# Substitutions in a nanobody against an archaeal winged helix protein

The target was an archaeal ArnR1-like winged helix-turn-helix domain-containing protein, possibly just one domain of it: MVKDYRSKTKIIADILESINQQGHAKPTKILLDANLSYDRLVKYLDMLVEKKLVERVENSETMYVLTEKGLEFLMEYKRFERFAAAFGLRL

The starting binder was this nanobody: QVQLVESGGALVQPGGSLRLSCAASGFTLSRGYARWYRQAPGKEREWVAGIYLAFGNTKYEDSVKGRFTISRDDARNTVYLQMNSLKPEDTAVYYCAKVETTGEGLAKEYWGQGTQVTVSS

Predicted complex (target, then binder):
């Protein structure tokens, strides 16, 4: 096992960060970056599209991009993560 | 009709600078993700730089970090690529692309026609 237990919110942040780093993200790269099974990734991506944090790209089979809301969510998560770390708290 | 038009490509000497422009018409560059790609003769198109338009967050391919800067001018509805310290390997046709998020789960992708950059003595 190569990763510690992660909260659902941390898993979401890892997915959003992978999409952010790629800008125009393929699921295979997200899978590796977020260390998820394919079945789990599909469920998360479906939920993130439903919540309007990501969108699928028209005419690109399986590409994803962050929405403005998705980028905002990630930025706020990272700000709070840094703040919590100053108190020794891990999200 | 939605359209992206690149300009600013030229012949320059190694070490020189250029600024490419990507002017948008038919939509406002206010949301989504704008990108620059390039394609050298006989090679696959590769991503160069991108900007998330709402927050101005930028990303760069490793080989251009520190040399290229993507930016935007809302008043001119234009995205720029400032290219400094140009090298012969930067020679390519440069393309602007836009991914427009819709809020409805399916983003749209648009491409310009390209502009030629040649870095040679």
């Amino acid at each position: 096992m190569v990763k510690d237990y992660r909260s659902k919110t941390k898993i979401i942040a890892d997915i959003l960060e992978s999409i952010n780093q790629q800008g125009h993200a393929k699921p295979t790269k997200i899978l590796l970056d977020a260390n998820l099974s394919y079945d789990r990734l599909v469920k998360y991506l479906d939920m993130l599209v439903e919540k309007k944090l990501v969108e699928r790209v028209e005419n690109s089979e399986t590409m994803y991009v962050l929405t403005e809301k998705g980028l905002e969510f990630l930025m706020e998560y990272k700000r709070f993560e840094r703040f919590a770390a100053a108190f020794g708290l891990r999200l | 009709q939605v359209q992206l038009v690149e300009s600013g490509g030229a012949l320059v000497q190694p070490g020189g600078s250029l600024r490419l422009s990507c002017a948008a018409s038919g939509f406002t560059l206010s949301r989504g993700y704008a990108r620059w790609y390039r394609q050298a003769p006989g090679k696959e198109r590769e991503w160069v730089a991108g900007i998330y338009l709402a927050f101005g967050n930028t990303k760069y391919e490793d080989s251009v970090k520190g040399r290229f800067t993507i930016s935007r001018d809302d008043a001119r509805n234009t995205v720029y690529l400032q290219m400094n310290s140009l090298k012969p390997e930067d020679t390519a046709v440069y393309y602007c692309a836009k991914v427009e998020t819709t809020g409805e789960g399916l983003a749209k992708e648009y491409w310009g026609q390209g502009t030629q950059v040649t870095v040679s003595s």

Everything said here about binding, structures and outcomes alike, came from computation rather than measurement. Residues are numbered sequentially along each chain, not by an antibody scheme.

Let's begin with the site. In the starting model, the binder's CDR2 lay against a helical patch of the target formed by E68, L71, E72 and M75, and also reached N20. CDR1 met target E68 and the loop residue H24. CDR3 touched target V65 and T67, and made backbone hydrogen bonds along E55, R56 and E58. Each round was compared with the baseline, meaning the best design so far.

## Round 1: Y33W/G105T

Binder Y33, in CDR1, only grazed target G23, while G105 in CDR3 made backbone hydrogen bonds to target E55 and R56. The variant was predicted to bind more weakly. It had no reliable pose, so we cannot read its contacts. Both substitutions added bulk, and threonine may have restricted a backbone that needed glycine's freedom.

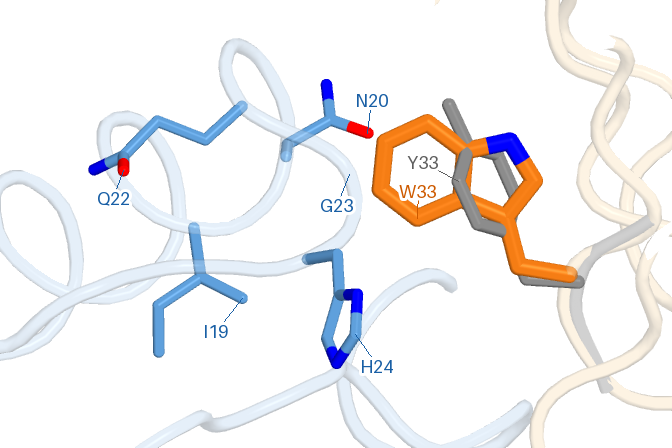
Y33W laid onto the earlier pose, with the old side chain gray, the new one orange, and target residues including G23 and H24 blue. In every panel, a dashed line is a polar contact in that particular model; a bond that most other predictions lack is treated as absent in the text.

## Round 2: Y52N/G103R

In CDR2, Y52 rested against target L71, and in CDR3, G103 made a backbone hydrogen bond to target E55. Predicted binding was sharply reduced, and the complex could not be placed with confidence. Asparagine is a small, polar replacement for a ring lying on leucine, although the arginine could also have contributed.

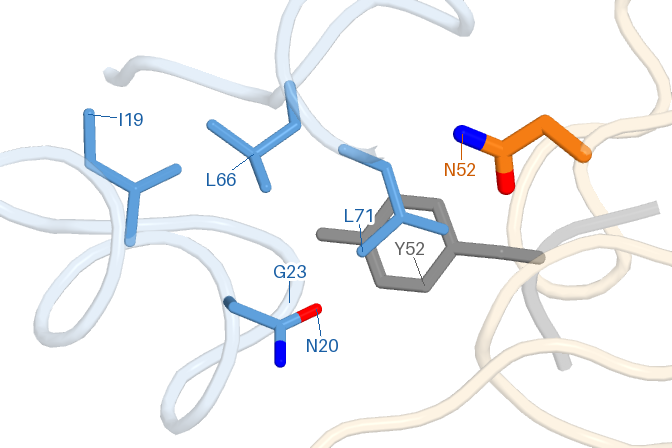
Y52N among target I19, N20, L66 and L71.

## Round 3: R31V/T101H

The binder's R31, in CDR1, leaned on target E68, and its T101, in CDR3, on target E55 and T67. This pair gave a poorer predicted binder, with no dependable geometry. Valine removed a positive charge beside a glutamate, and histidine may have fitted badly in threonine's space.

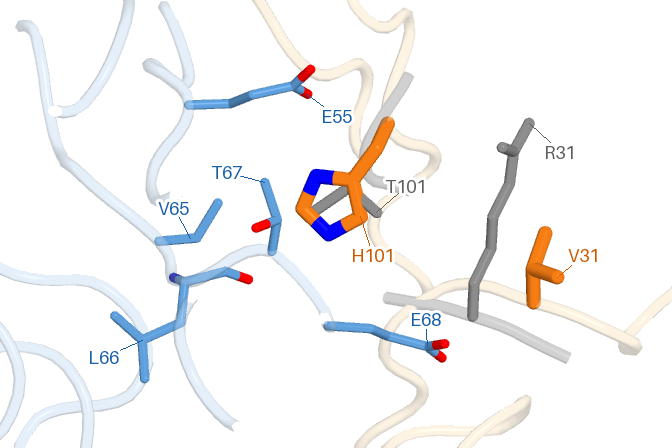
T101H and R31V near target E55, T67 and E68.

## Round 4: V99A/T101I

Both substitutions fell in CDR3, where V99 touched target V65 and T101 touched target E55 and T67. The design was predicted to bind much more weakly. Its contacts were uncertain, but alanine may have left a gap, while isoleucine put hydrocarbon where a hydroxyl had faced polar neighbours.

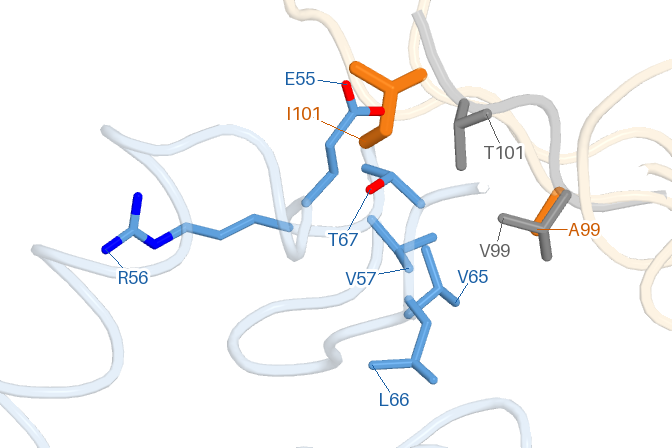
T101I and V99A laid onto the earlier pose, beside target E55, V65 and T67.

## Round 5: R31N/Y52N

Here asparagine replaced both the binder arginine lying on target E68 and the tyrosine lying on target L71. The result was a far poorer predicted binder without a trustworthy pose. Y52N had now featured in two large losses, which cast suspicion on it without isolating it.

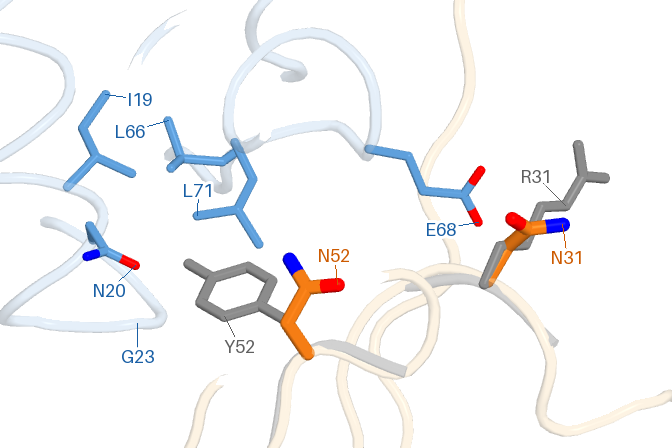
Y52N and R31N laid onto the earlier pose, near target L66, E68 and L71.

## Round 6: Y33W/E109Y

These binder positions sat at the fringe: Y33 brushed target G23, and E109, in CDR3, brushed target H24 and V57. Predicted binding was reduced. No clear pose emerged, and such faint starting contacts explain little, though tryptophan may have been too bulky here and in round 1.

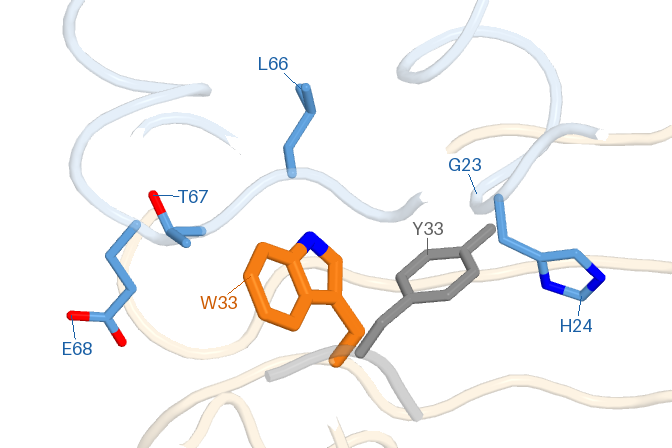
Y33W with target G23, H24 and L66.

## Round 7: Y52M/T102I

Binder Y52 covered target L71, while T102 in CDR3 held target E55 through a backbone hydrogen bond. Predicted binding fell steeply, leaving the new contacts unresolved. Methionine is hydrophobic but lacks tyrosine's flat ring and hydroxyl, so greasiness alone may not have been enough. The isoleucine could also have disturbed CDR3.

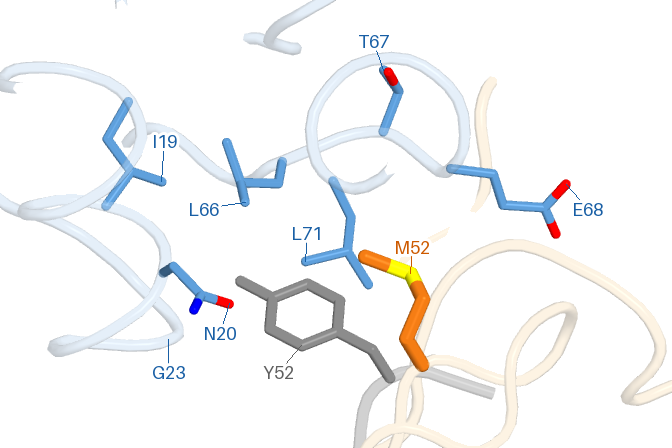
Y52M beside target L66, T67, E68 and L71.

## Round 8: Y52F/A54L

Within CDR2, Y52 met target L71 and A54 sat against target E68. This variant was predicted to bind far more weakly, and its placement was unreliable. Phenylalanine removed only a hydroxyl, whereas leucine pushed a larger nonpolar group toward a charged residue. Either could have been costly.

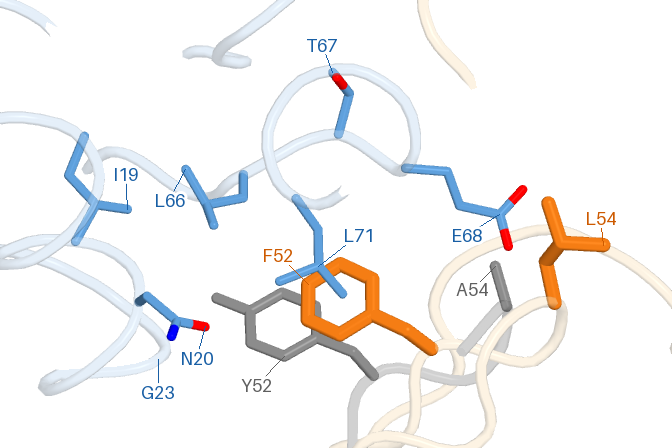
Y52F and A54L facing target L66, E68 and L71.

## Round 9: Y52F/K108Y

The same substitution over target L71 now came with one at CDR3's K108, which scarcely reached target E58. It made a poorer predicted binder, again with no firm pose. The loss was smaller than in round 8, suggesting that A54L had added harm there. Both results were consistent with a role for the tyrosine hydroxyl.

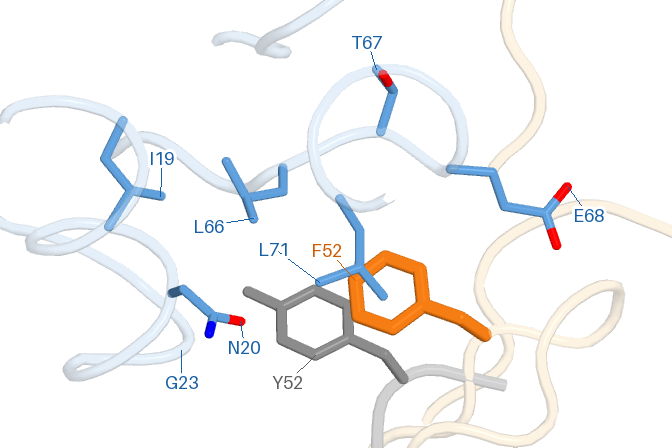
Y52F near target N20, L66 and L71.

## Round 10: G32R/N57T

G32 in CDR1 lay just within reach of target E68, and N57 in CDR2 hydrogen-bonded to target N20. Predicted binding was greatly reduced, with no credible arrangement to inspect. Arginine near glutamate sounds attractive, but a glycine site may offer no room, and threonine may have been too short to reach target N20.

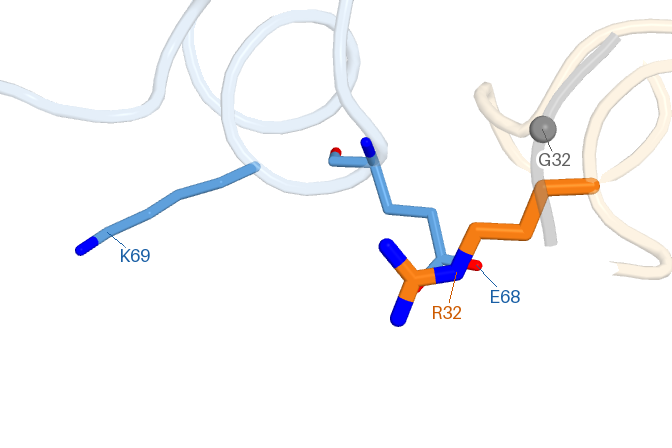
G32R laid onto the earlier pose, next to target E68 and K69.

## Round 11: K59S/A107F

Binder K59, in CDR2, rested on target N20, while A107 in CDR3 paired backbone to backbone with target R56 and E58. A much poorer predicted binder resulted. Its pose was undetermined, but serine may have given up lysine's reach, and phenylalanine may have crowded the paired backbones.

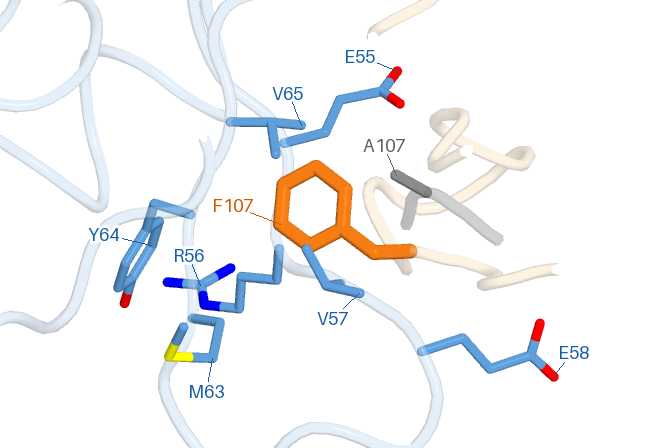
A107F laid onto the earlier pose, among target R56, V57, E58 and V65.

## Round 12: Y52H/T102I

This round returned to binder Y52, on target L71, and T102, with its backbone bond to target E55. The pair was predicted to bind much more weakly and gave no convincing complex. Histidine's smaller, more polar ring may have been a poor stand-in for tyrosine, although T102I, shared with round 7, remained a suspect too.

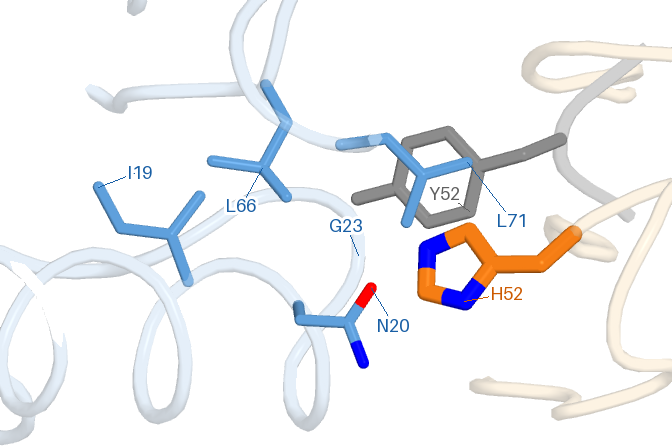
Y52H with target N20, G23, L66 and L71.

## Round 13: R31I/N57V

Branched hydrocarbons replaced binder R31, which touched target E68, and N57, which hydrogen-bonded to target N20. Predicted binding was reduced, so the starting design was still the baseline. The new contacts could not be trusted, but neither side chain could offer those polar partners a charge or a hydrogen bond.

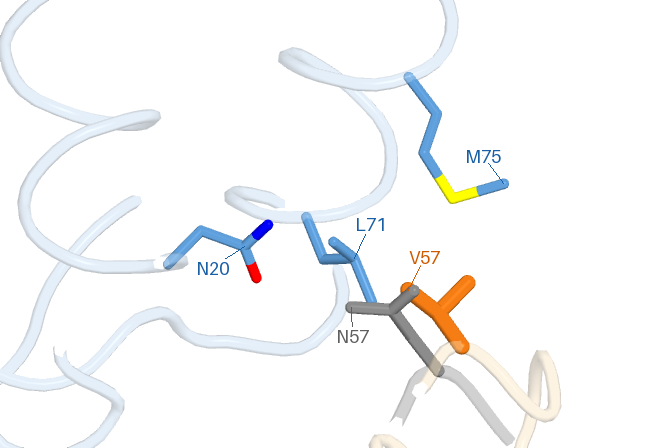
N57V near target N20, L71 and M75.

## Round 14: R35I/L106D

R35 in CDR1 lay against target H24 and hydrogen-bonded to it, while L106 in CDR3 lay across target R56 and E58. Predicted binding was essentially unchanged, and the baseline stayed.

Neither new residue kept a steady contact, and the pose shifted. Binder G32 gained a backbone hydrogen bond to target E68, framework Y37 met target H24, and framework E44 bonded to target S60. These gains may have offset the losses, which included binder R31 leaving target E68, and T101 and T102 leaving target E55.

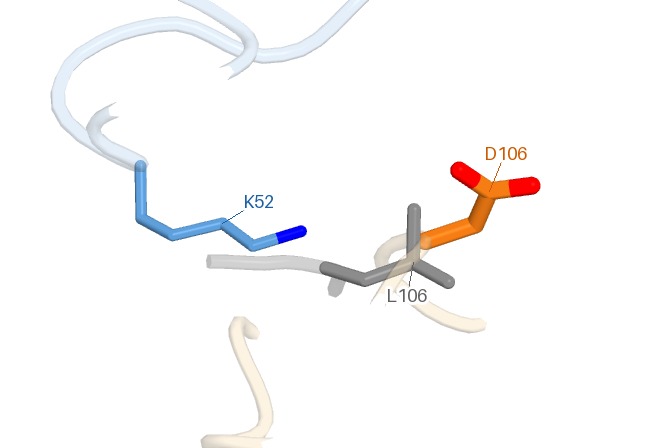
L106D and target K52, with the old binder laid onto the new pose.

## Round 15: F55L/L106T

CDR2's F55 spanned target L71, E72 and M75, and binder L106 touched target R56 and E58. The variant was predicted to bind about as tightly as the baseline and was not kept.

Binder L55 still covered target L71 and M75, perhaps preserving the important hydrophobic contact. T106 only skimmed target E55 and R56, and binder G105 lost its backbone bond to E55.

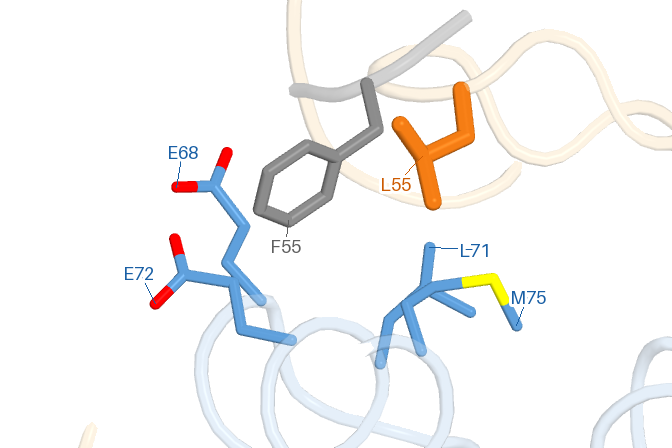
F55L against target E68, L71, E72 and M75.

## Round 16: G103H/L106Y

In CDR3, G103 had a backbone hydrogen bond to target E55, and L106 rested on target R56 and E58. This design was predicted to bind more tightly and became the baseline.

Curiously, neither new ring held a steady contact with the target. The pose moved: binder Y33 now lay against target H24 and hydrogen-bonded to it, and G32 gained a backbone bond to target E68. Binder R31, R35 and V99 lost their packing against target E68, H24 and V65, respectively. A reshaped CDR3 may have favored this seating, but the contacts do not explain the gain directly.

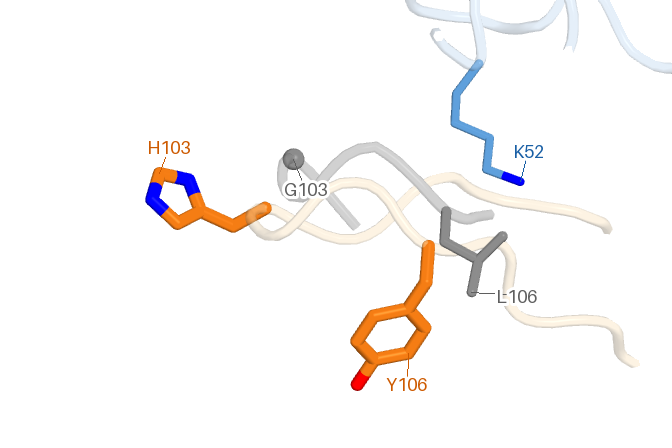
L106Y and G103H with target K52, the old binder laid onto the new pose.

## Round 17: Y33L/V99T

In the new baseline, binder Y33 bonded to target H24 and touched both H24 and V65, while V99 only grazed target E55. Predicted binding was reduced.

L33 kept target V65 but lost H24, and T99 remained marginal at target E55. Binder W47 also lost its hydrogen bond to target H24, and A54 its contact with target E68. Losing the H24 bonds without replacement was a plausible cause.

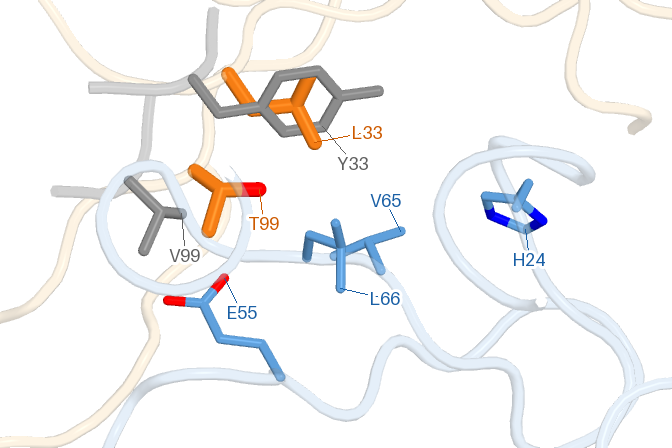
Y33L and V99T near target H24, E55 and V65.

## Round 18: Y33L/H103R

Leucine again replaced the binder tyrosine on target H24 and V65, this time alongside a substitution at H103, which had no stable target partner. The variant was a far poorer predicted binder, with no reliable pose. Leucine could not supply the bond to target H24, and arginine at binder position 103, also present in round 2, may have unsettled CDR3.

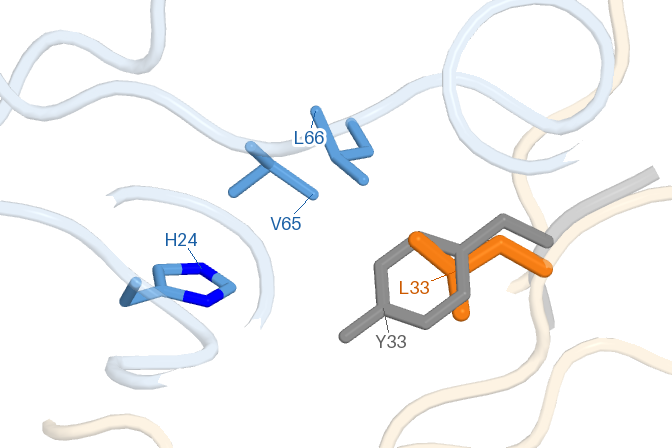
Y33L beside target H24, V65 and L66.

## Round 19: V99T/E109L

Binder V99 made only glancing contact with target E55, and E109 had no consistent contact. Predicted binding was improved, and both substitutions were kept.

T99 now sat against target E55 and hydrogen-bonded to it, while L109 found no steady partner. Binder Y33 and W47 lost their hydrogen bonds to target H24, but Y37 gained one, and binder E44 bonded to target N59. Threonine offers a glutamate a hydroxyl within roughly valine's shape, which may have helped. Yet V99T made no such bond in round 17, so its value probably depended on context, and E109L may share the credit.

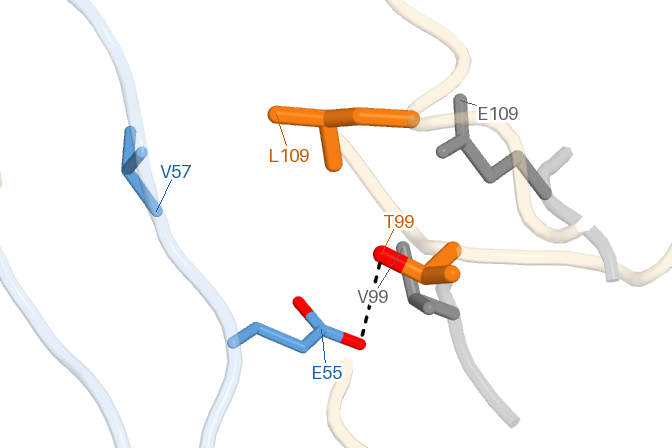
V99T and E109L with target E55 and V57.

## The best design and what this target wants

The best design carried V99T/G103H/L106Y/E109L: QVQLVESGGALVQPGGSLRLSCAASGFTLSRGYARWYRQAPGKEREWVAGIYLAFGNTKYEDSVKGRFTISRDDARNTVYLQMNSLKPEDTAVYYCAKTETTHEGYAKLYWGQGTQVTVSS

It was predicted to bind much more tightly than the start, with moderate confidence in the modelled interface.

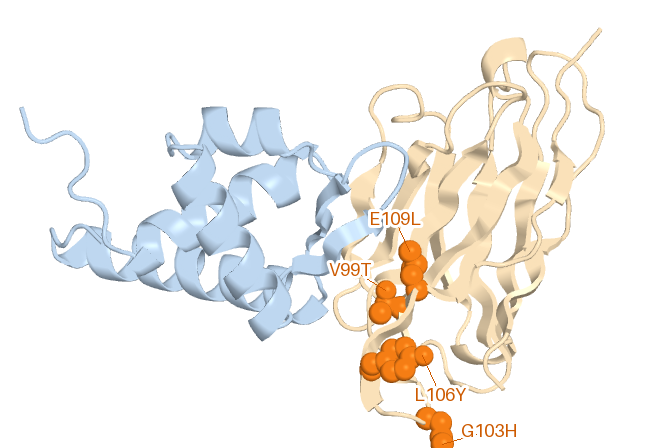
The whole final complex, with the target pale blue, the binder pale orange, and side chains that differ from the start as orange spheres.

So what did the predictions favor? On the target's helical patch, they favored tyrosine at binder position 52. In the final model it lay against target L66, T67, E68 and L71 and hydrogen-bonded to the L66 backbone. Position 55 suited a hydrophobic side chain over target L71 and M75, either phenylalanine or, apparently, leucine. The binder's small G32 and A54 made backbone bonds to target E68, while its N57 touched target L71 and its long K59 bonded to target N20.

Elsewhere, the models favored polar partners. Target E55 took a hydrogen bond from binder T99 and a salt bridge from R35. Binder aromatics lined the neighbouring surface, with Y33 on target V65, Y37 bonded to target H24, and W47 over target G23 and H24. Framework E44 and R45 bonded to the target loop around N59. The kept residues at binder positions 103, 106 and 109 had no steady contacts, so any benefit was presumably indirect.

The predictions argued against replacing binder Y52, enlarging G32, A54 or A107, placing arginine at 103, or trading Y33 for leucine or tryptophan. Because substitutions always came in pairs, those warnings are inferences, and the best supported is to keep tyrosine at 52.